Side-chain swaps in a nanobody against a C2 domain-containing protein

The target was a C2 domain-containing protein from Marchantiales.

Target sequence: MVAETFDHLREMKPKMRAGELIIRLKRARHIKGHEFMCFGKANVFALLTIGGEKRKSKVITNGGTNPVFEEQLSFKIAEHVQFSLYSVMYLHLYDHDLRKDKLRGTVKIEVADLLQANQNDVPIQMFQVMHKDKPRGTVELGLTFIPSNRKAGALIKSP

Starting nanobody, numbered sequentially rather than by an antibody scheme: QVQLQESGGGLVQPGGSLRLSCAASGSISSIDGMGWYRQPPGKQREWVATILSDGTTGYADSVKGRFAISRDNAKNTVYLQMNDLKPEDTAVYYCNANRRGRFSWGQGTQVTVSS

In silico complex, binder last:
Amino acid sequence: MVAETFDHLREMKPKMRAGELIIRLKRARHIKGHEFMCFGKANVFALLTIGGEKRKSKVITNGGTNPVFEEQLSFKIAEHVQFSLYSVMYLHLYDHDLRKDKLRGTVKIEVADLLQANQNDVPIQMFQVMHKDKPRGTVELGLTFIPSNRKAGALIKSP
Amino acid sequence: QVQLQESGGGLVQPGGSLRLSCAASGSISSIDGMGWYRQPPGKQREWVATILSDGTTGYADSVKGRFAISRDNAKNTVYLQMNDLKPEDTAVYYCNANRRGRFSWGQGTQVTVSS
Repeated sequence: MVAETFDHLREMKPKMRAGELIIRLKRARHIKGHEFMCFGKANVFALLTIGGEKRKSKVITNGGTNPVFEEQLSFKIAEHVQFSLYSVMYLHLYDHDLRKDKLRGTVKIEVADLLQANQNDVPIQMFQVMHKDKPRGTVELGLTFIPSNRKAGALIKSP
Repeated sequence: QVQLQESGGGLVQPGGSLRLSCAASGSISSIDGMGWYRQPPGKQREWVATILSDGTTGYADSVKGRFAISRDNAKNTVYLQMNDLKPEDTAVYYCNANRRGRFSWGQGTQVTVSS
């Protein structure tokens, strides 16, 4: 079947549902860096981004290569957000340093289907952390999207 | 679209072993990982184990050391070897396939650990 070139199997870009995206961040494992060779255990935090918005986890003192967060973070998602900007969430793991935070790796998670579906939930699972195109450990996290019970039109019509 | 079929569930005594299988078919290219979840009676579905496309494995703390996940690439099949089974391992076990947060689920297979 070659529907994609002549037929719209491309859904019209469905609008994002308004609601709350919740991230349950459990732990990271085997996040390698230089800290064990020279500096002891790193203090580690996660920075989550979607659509230009940022959320920072607590700093895990002496988290080293296996920090345990056990933390919930969230984003408010408005219906008007640009679909292409909100289709991917990034999680960046950093060593917290007095001079400058040092990136240890990144997880890229496609969330468009989650934000467009009524009941999608991503139970806690393991995701690959990448740094400079190489696997650099894993993160265990889950995602839940809770749609607004309000109609998306009510949020739009306030001007 | 990925289709997943689990097998290998059953009734076993505490301390026993079972091996679950999950065969994947359909649009199986670009799967980042496959894994197992379980839903104990009256509880929410919980993660058990994952094997990523590069072979990296991960386990929930409650099963680490007792369960082993593996993959047969030629058959597009993932296995869960469950050893030293305990009554708390009783659950419906679901296979899943993950493509960057897009999940496909099997129908589930029952595992019951009871004397």

All structures and outcomes here were computed, not measured, and real binding may differ.

The first trial made two swaps in the binder's CDR2, L52E and T56S. Leu52 rested against the target's Met126 and Gln128, while Thr56 only brushed those residues and Thr138. The variant was predicted to bind far more weakly than the starting design, which remained the incumbent. It could not be placed reliably on the target, perhaps because a charge was a poor substitute for leucine beside a methionine.

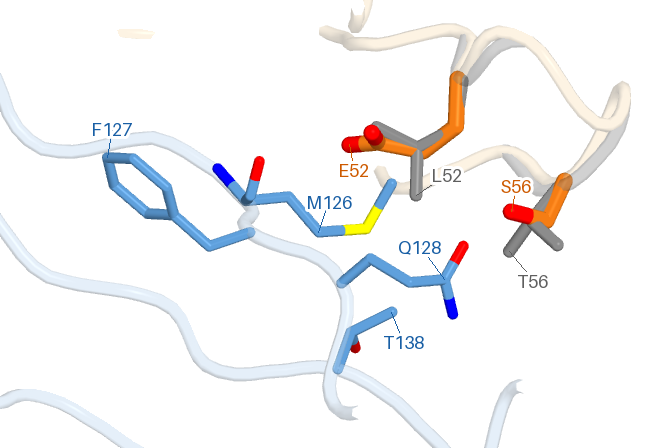
L52E and T56S are overlaid on the earlier pose, with old side chains gray, new ones orange, and target Met126, Phe127, Gln128 and Thr138 blue. In every panel, a dashed line is a polar contact in that particular model; the text follows the consensus of the predictions, so the two can differ.

Trial 2 tried T57H and G58F, at CDR2 positions that grazed the target's Met126. The pair made the nanobody a worse binder in the prediction. No dependable pose emerged. A ring may have been too bulky for the glycine's place, though the histidine could also have been responsible.

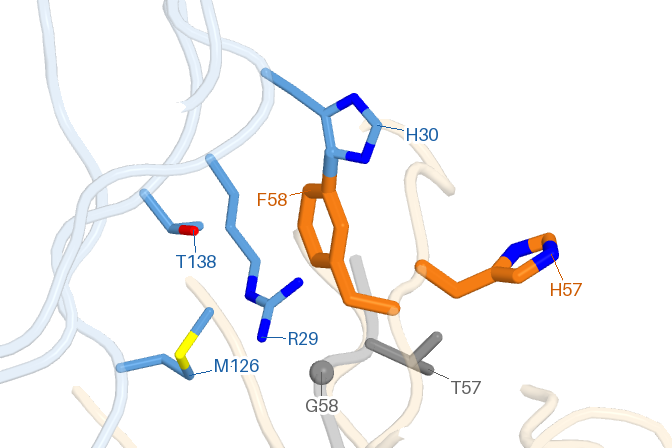
G58F and T57H are shown with target Arg29, His30, Met126 and Thr138.

Trial 3 combined L52I with F103Y. Leu52 lay against target Met126 and Gln128, and Phe103, in CDR3, against target Val122, Pro123 and Gln125. With both in place, the modelled binder underperformed the incumbent. Its placement was uncertain, so contacts could not explain why these conservative changes hurt.

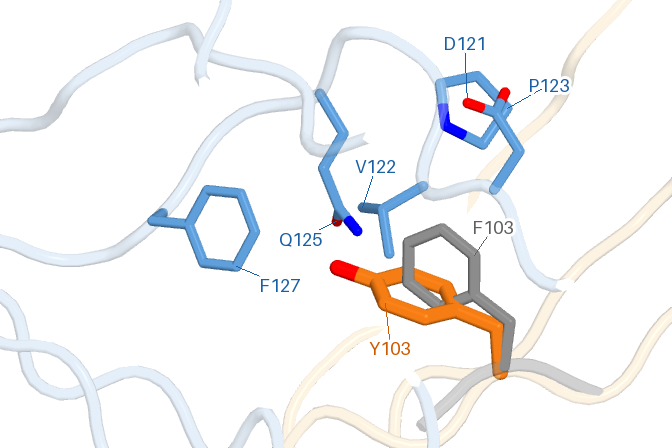
F103Y is overlaid on the earlier pose beside target Val122, Pro123, Gln125 and Phe127.

Trial 4 made the single CDR2 swap D54Y, where the aspartate hardly reached the target's Gln128 and Pro135. The incumbent was predicted to be outperformed, and D54Y was carried forward. Tyr54 settled against target Gln128, Met130 and Pro135. The broader packing of its ring probably outweighed the loss of a salt bridge between binder Asp61 and target Arg29.

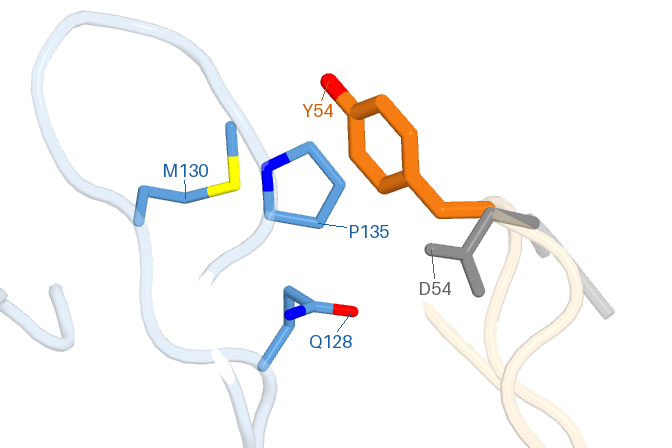
D54Y is shown with target Gln128, Met130 and Pro135.

Trial 5 paired the reversal Y54D with G58N. Tyr54 had covered target Gln128, Met130 and Pro135, and Gly58 had skimmed target Met126. The variant was expected to show far weaker binding than the incumbent, and it had no trustworthy pose. Since the fall exceeded the earlier gain from tyrosine, Asn58 probably added to the damage.

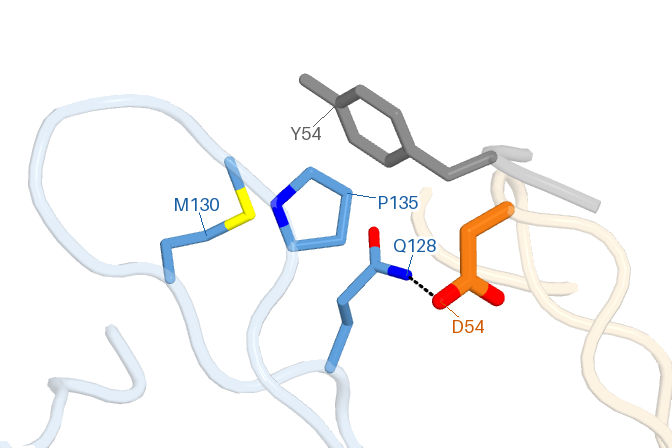
Y54D appears beside target Gln128, Met130 and Pro135.

Trial 6 introduced G101L and F103L in CDR3. Gly101 made only glancing contact with target Glu110 and Gln119. Phe103 leaned on target Gln119, Val122, Gln125 and Phe127, and its backbone hydrogen-bonded to Gln119. Together the swaps made predicted binding far better, and both joined Tyr54 in the incumbent.

Leu101 nestled among the target's Ile109, Val111, Leu114, Val122, Phe127 and Leu143, with a backbone hydrogen bond to Gln119, while Leu103 sat on target Pro123 and Gln125. Binder Leu52 now reached target Phe127 and binder Thr56 bonded to target Gln128, although framework Tyr37 and Trp47 lost some packing. Filling a hydrophobic pocket, which glycine cannot do, was a plausible source of the gain, but this trial did not separate the swaps.

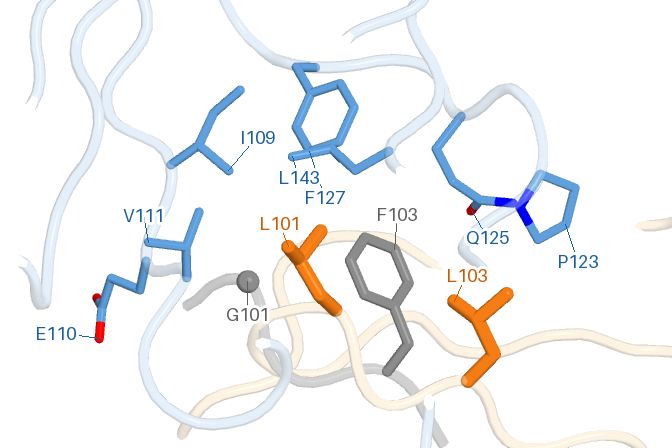
G101L and F103L are shown with target Ile109, Val111, Pro123, Gln125, Phe127 and Leu143.

Trial 7 tested N98L and R102L, also in CDR3. Asn98 lightly touched target Gln125 and Phe127, and Arg102 lay at the edge of target Asp113, Ala117 and Gln119. With these leucines, the binder was predicted to fall far short of the incumbent. No reliable pose was found. Polar side chains may suit these surroundings better, particularly a positive charge near the target's aspartate.

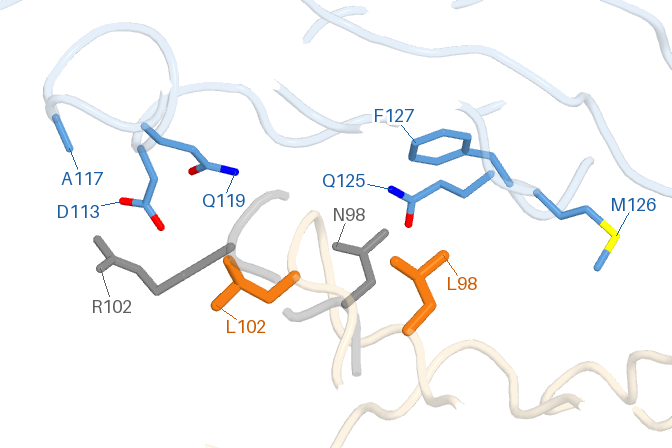
R102L and N98L appear with target Asp113, Ala117, Gln119, Gln125 and Phe127.

Trial 8 made Y54M and T56L. Tyr54 lay across target Gln128, Met130 and Pro135, and Thr56 hydrogen-bonded to the same glutamine. The incumbent was computed to remain the better binder. Met54 found no lasting contact, and Leu56 only grazed the target, having no hydroxyl to keep the bond. Framework Tyr37 and Trp47 gained packing, but apparently too little to offset a looser hold around target Gln128 and in CDR3.

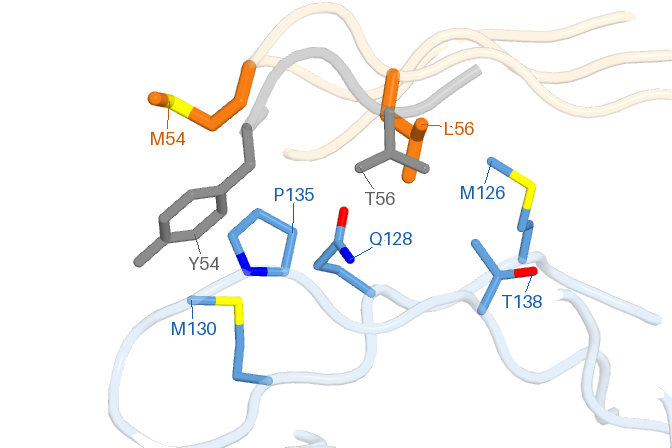
T56L and Y54M are shown with target Met126, Gln128, Met130, Pro135 and Thr138.

Trial 9 brought together G58L and L103W. Gly58 just reached target Met126, while Leu103 rested on target Pro123 and Gln125. The variant was predicted to bind far more weakly than the incumbent. It gave no convincing pose; both swaps added bulk, so crowding at either site was possible.

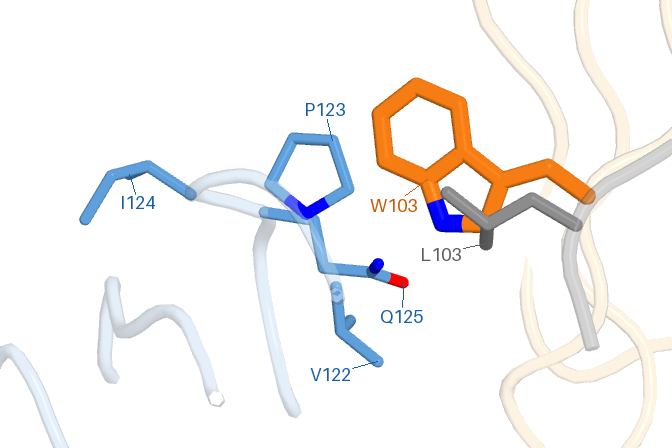
L103W is shown with target Val122, Pro123, Ile124 and Gln125.

Trial 10 combined Y54F and L103R. Tyr54 contacted target Gln128, Met130 and Pro135, and Leu103 contacted target Pro123 and Gln125. The swaps made modelled binding far worse. Phe54 kept the tyrosine's packing partners, whereas Arg103 scarcely met the target, and binder Tyr37, Arg100 and Leu101 each lost some contact. This pointed to the arginine as the likelier cause, its charged tip being ill suited to lying on a proline.

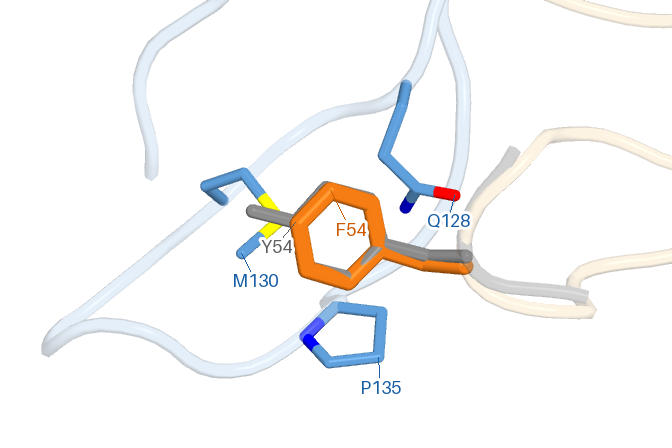
Y54F appears with target Gln128, Met130 and Pro135.

Trial 11 tried N96S and R100N in CDR3. Asn96 brushed target Gln125, and Arg100 lay along target Glu110 and formed a salt bridge with it. With both swaps in place, the binder was expected to trail the incumbent by a wide margin. Ser96 had no stable contact. Asn100 still touched Glu110 and hydrogen-bonded to its backbone, but a neutral amide cannot form a salt bridge, which probably contributed to the loss.

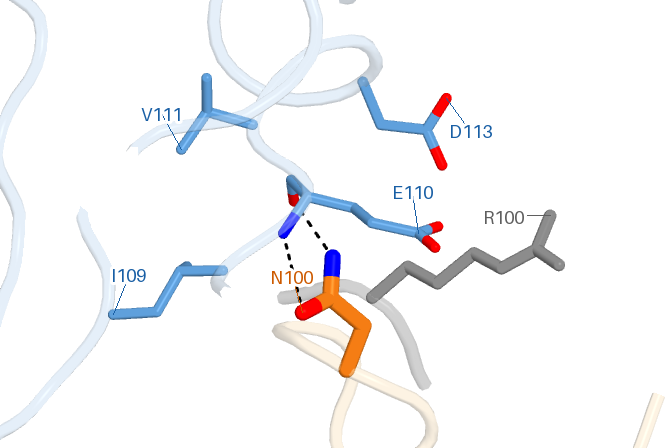
R100N is shown with target Ile109, Glu110, Val111 and Asp113.

Trial 12 made I31F in CDR1, where the isoleucine had no persistent contact with the target. The prediction was that the incumbent would be roughly matched, and the swap was not kept. Phe31 also stayed clear of the target, which likely explained the neutral result despite some shifts in contacts elsewhere.

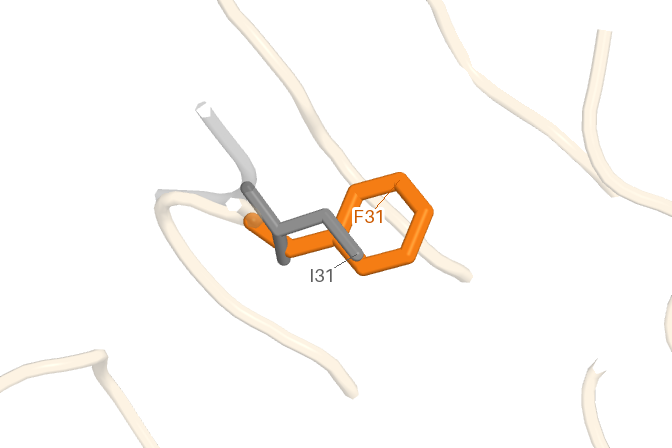
I31F is shown with no target residue near enough to draw.

Trial 13 tested L52S alone, replacing a leucine that lay against target Met126, Phe127 and Gln128. The variant was expected to show weaker binding than the incumbent. Ser52 hydrogen-bonded to Gln128 but gave up the packing. A new polar bond was apparently worth less here than the leucine's nonpolar cover over the strand.

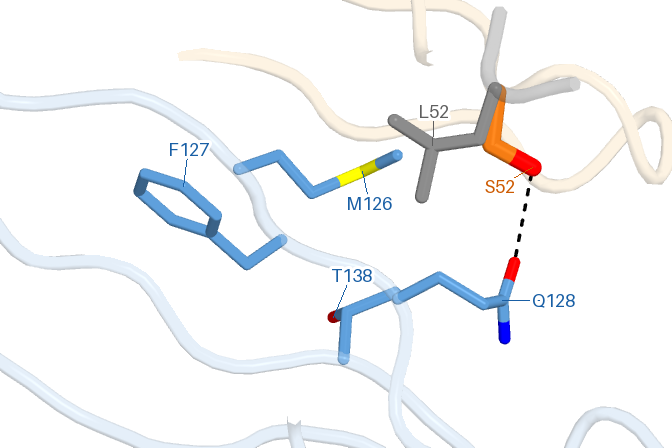
L52S appears with target Met126, Phe127, Gln128 and Thr138.

Trial 14 made L101I, at the leucine enclosed by target Ile109, Val111, Leu114, Val122, Phe127 and Leu143. This swap made predicted binding far worse. Ile101 kept the backbone bond to target Gln119 and still met Val111, Val122 and Phe127, but no longer packed against Ile109, Leu114 or Leu143. Isoleucine has the same atoms as leucine but branches nearer the backbone, so the pocket seemed to demand a particular shape as well as hydrophobicity.

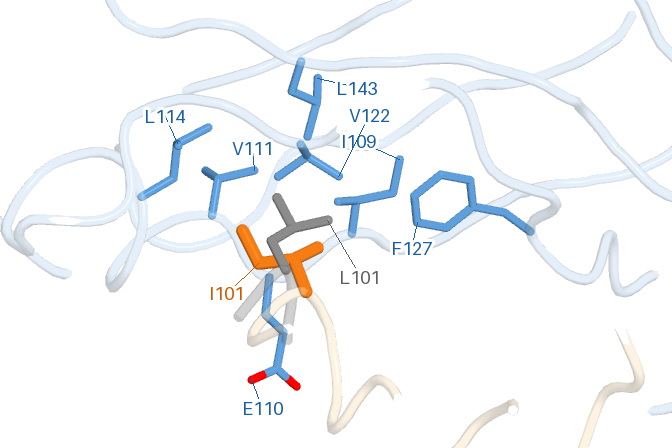
L101I is shown with target Ile109, Val111, Leu114, Val122, Phe127 and Leu143.

Trial 15 paired L52H with G58W. Leu52 covered target Met126, Phe127 and Gln128, and Gly58 skimmed Met126. Carrying these two rings, the modelled binder greatly underperformed the incumbent. Its pose was unresolved, but lost leucine packing and crowding by tryptophan were both plausible causes.

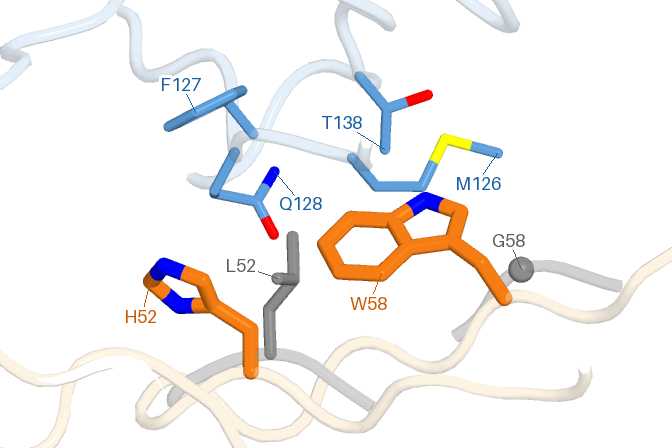
L52H and G58W appear with target Met126, Phe127, Gln128 and Thr138.

Trial 16 introduced L101T and L103Y. Leu101 occupied the target's hydrophobic pocket, and Leu103 lay on target Pro123 and Gln125. The incumbent was predicted to remain by far the better binder. Thr101 lost the pocket contacts and instead touched target Glu110, bonding to its backbone. Tyr103 packed against target Val122, Pro123 and Gln125 and gained hydrogen bonds, which suggested that the vacated pocket was the main cost.

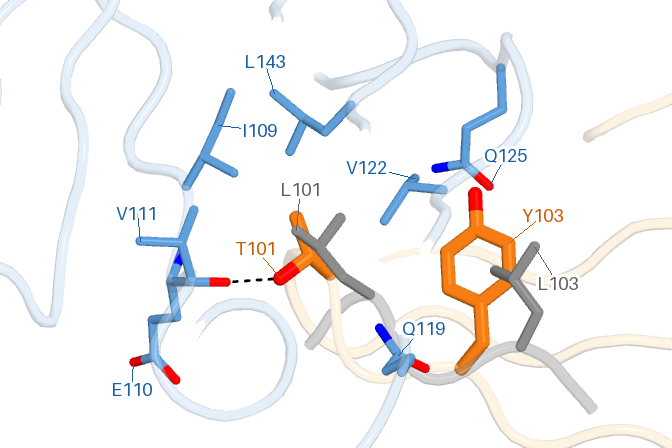
L101T and L103Y are shown with target Ile109, Glu110, Gln119, Val122, Gln125 and Leu143.

Trial 17 combined L52I and G58L. Leu52 rested on target Met126, Phe127 and Gln128, with Gly58 at the fringe of Met126. The variant was computed to bind far more weakly than the incumbent, and it could not be positioned with confidence. Each swap had already appeared in a different losing pair, so neither could be singled out.

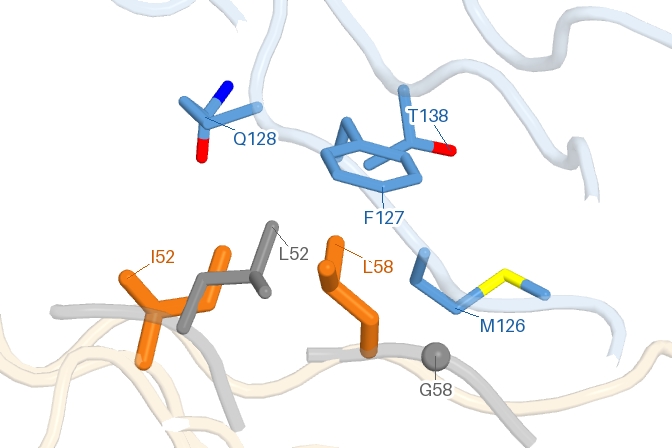
L52I and G58L appear with target Met126, Phe127, Gln128 and Thr138.

Trial 18 made M34V and Y54D. Met34, in CDR1, had no lasting target contact, while Tyr54 lay against target Gln128, Met130 and Pro135. The pair made the nanobody bind better in the prediction, and the variant became the incumbent.

Val34 also stayed off the target, and Asp54 hydrogen-bonded to target Gln128. In the binder's framework, Trp47 gained packing against target Met126 and Glu140, and Asp61 gained a salt bridge to target Arg27, while binder Leu52, Leu101 and Leu103 each shed some packing. Tyrosine had beaten aspartate in trial 4, so the preference at position 54 may have depended on the rest of the binder, or Val34 may have helped indirectly. The contacts did not settle which.

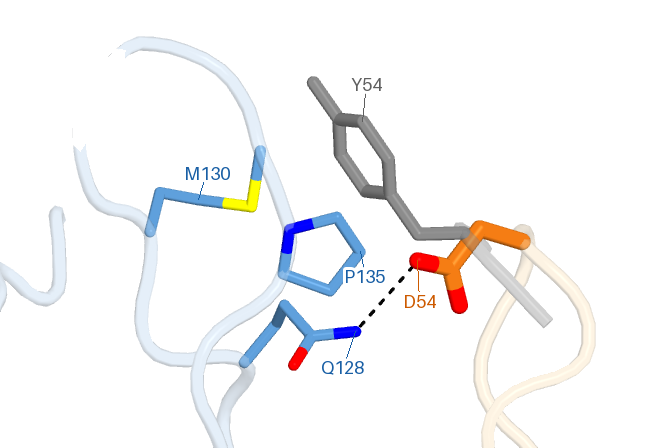
Y54D is shown with target Gln128, Met130 and Pro135.

This variant was the best overall. It differed from the start by M34V, G101L and F103L, with position 54 back at aspartate. It was predicted to bind far better than the starting design, and its interface was modelled with confidence.

Final sequence: QVQLQESGGGLVQPGGSLRLSCAASGSISSIDGVGWYRQPPGKQREWVATILSDGTTGYADSVKGRFAISRDNAKNTVYLQMNDLKPEDTAVYYCNANRRLRLSWGQGTQVTVSS

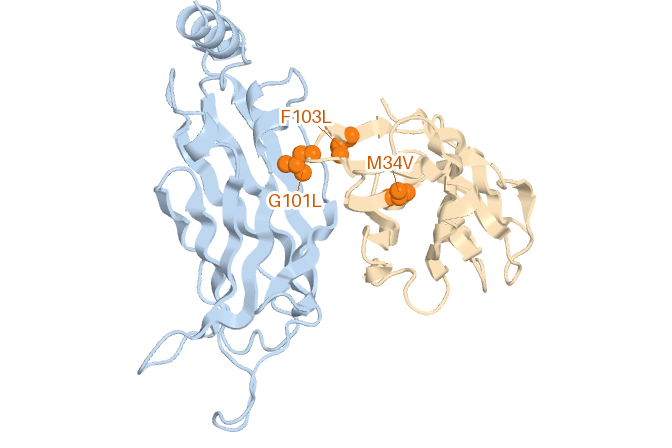
The final complex is shown with the target pale blue, the binder pale orange, and the side chains changed by M34V, G101L and F103L as orange spheres.

The predictions most clearly favored leucine at binder position 101, which in the final design sat among target Ile109, Val111, Val122, Phe127 and Leu143. Around it, they favored a CDR3 with leucine at 103 against target Val122 and Pro123, arginines at 100 and 102 paired with target Glu110 and Asp113, and asparagines at 96 and 98 bonded to target Gln125. Those surrounding positions were only tested in pairs, so their individual preferences were less certain.

In CDR2, the favored arrangement had nonpolar Leu52 over target Met126 and Gln128, with Asp54 and Thr56 hydrogen-bonding to that glutamine. Aspartate won at 54 only alongside Val34, and tyrosine also served there. Other binder residues supported the interface but were never varied: Tyr37 bonded to target Ile124 and Gln125, Trp47 and Thr50 lay on target Met126, Trp105 lay on target Pro123, and Asp61 paired with target Arg27 and Arg29.

The predictions disfavored side chains branched near the backbone at binder position 101, even isoleucine, and every variant that replaced Leu52. They also disfavored the pairs that removed a CDR3 arginine or put arginine, tryptophan or tyrosine at 103. Every variant that gave Gly58 a side chain lacked a reliable pose, so although each carried a second swap, glycine appeared the safer choice there.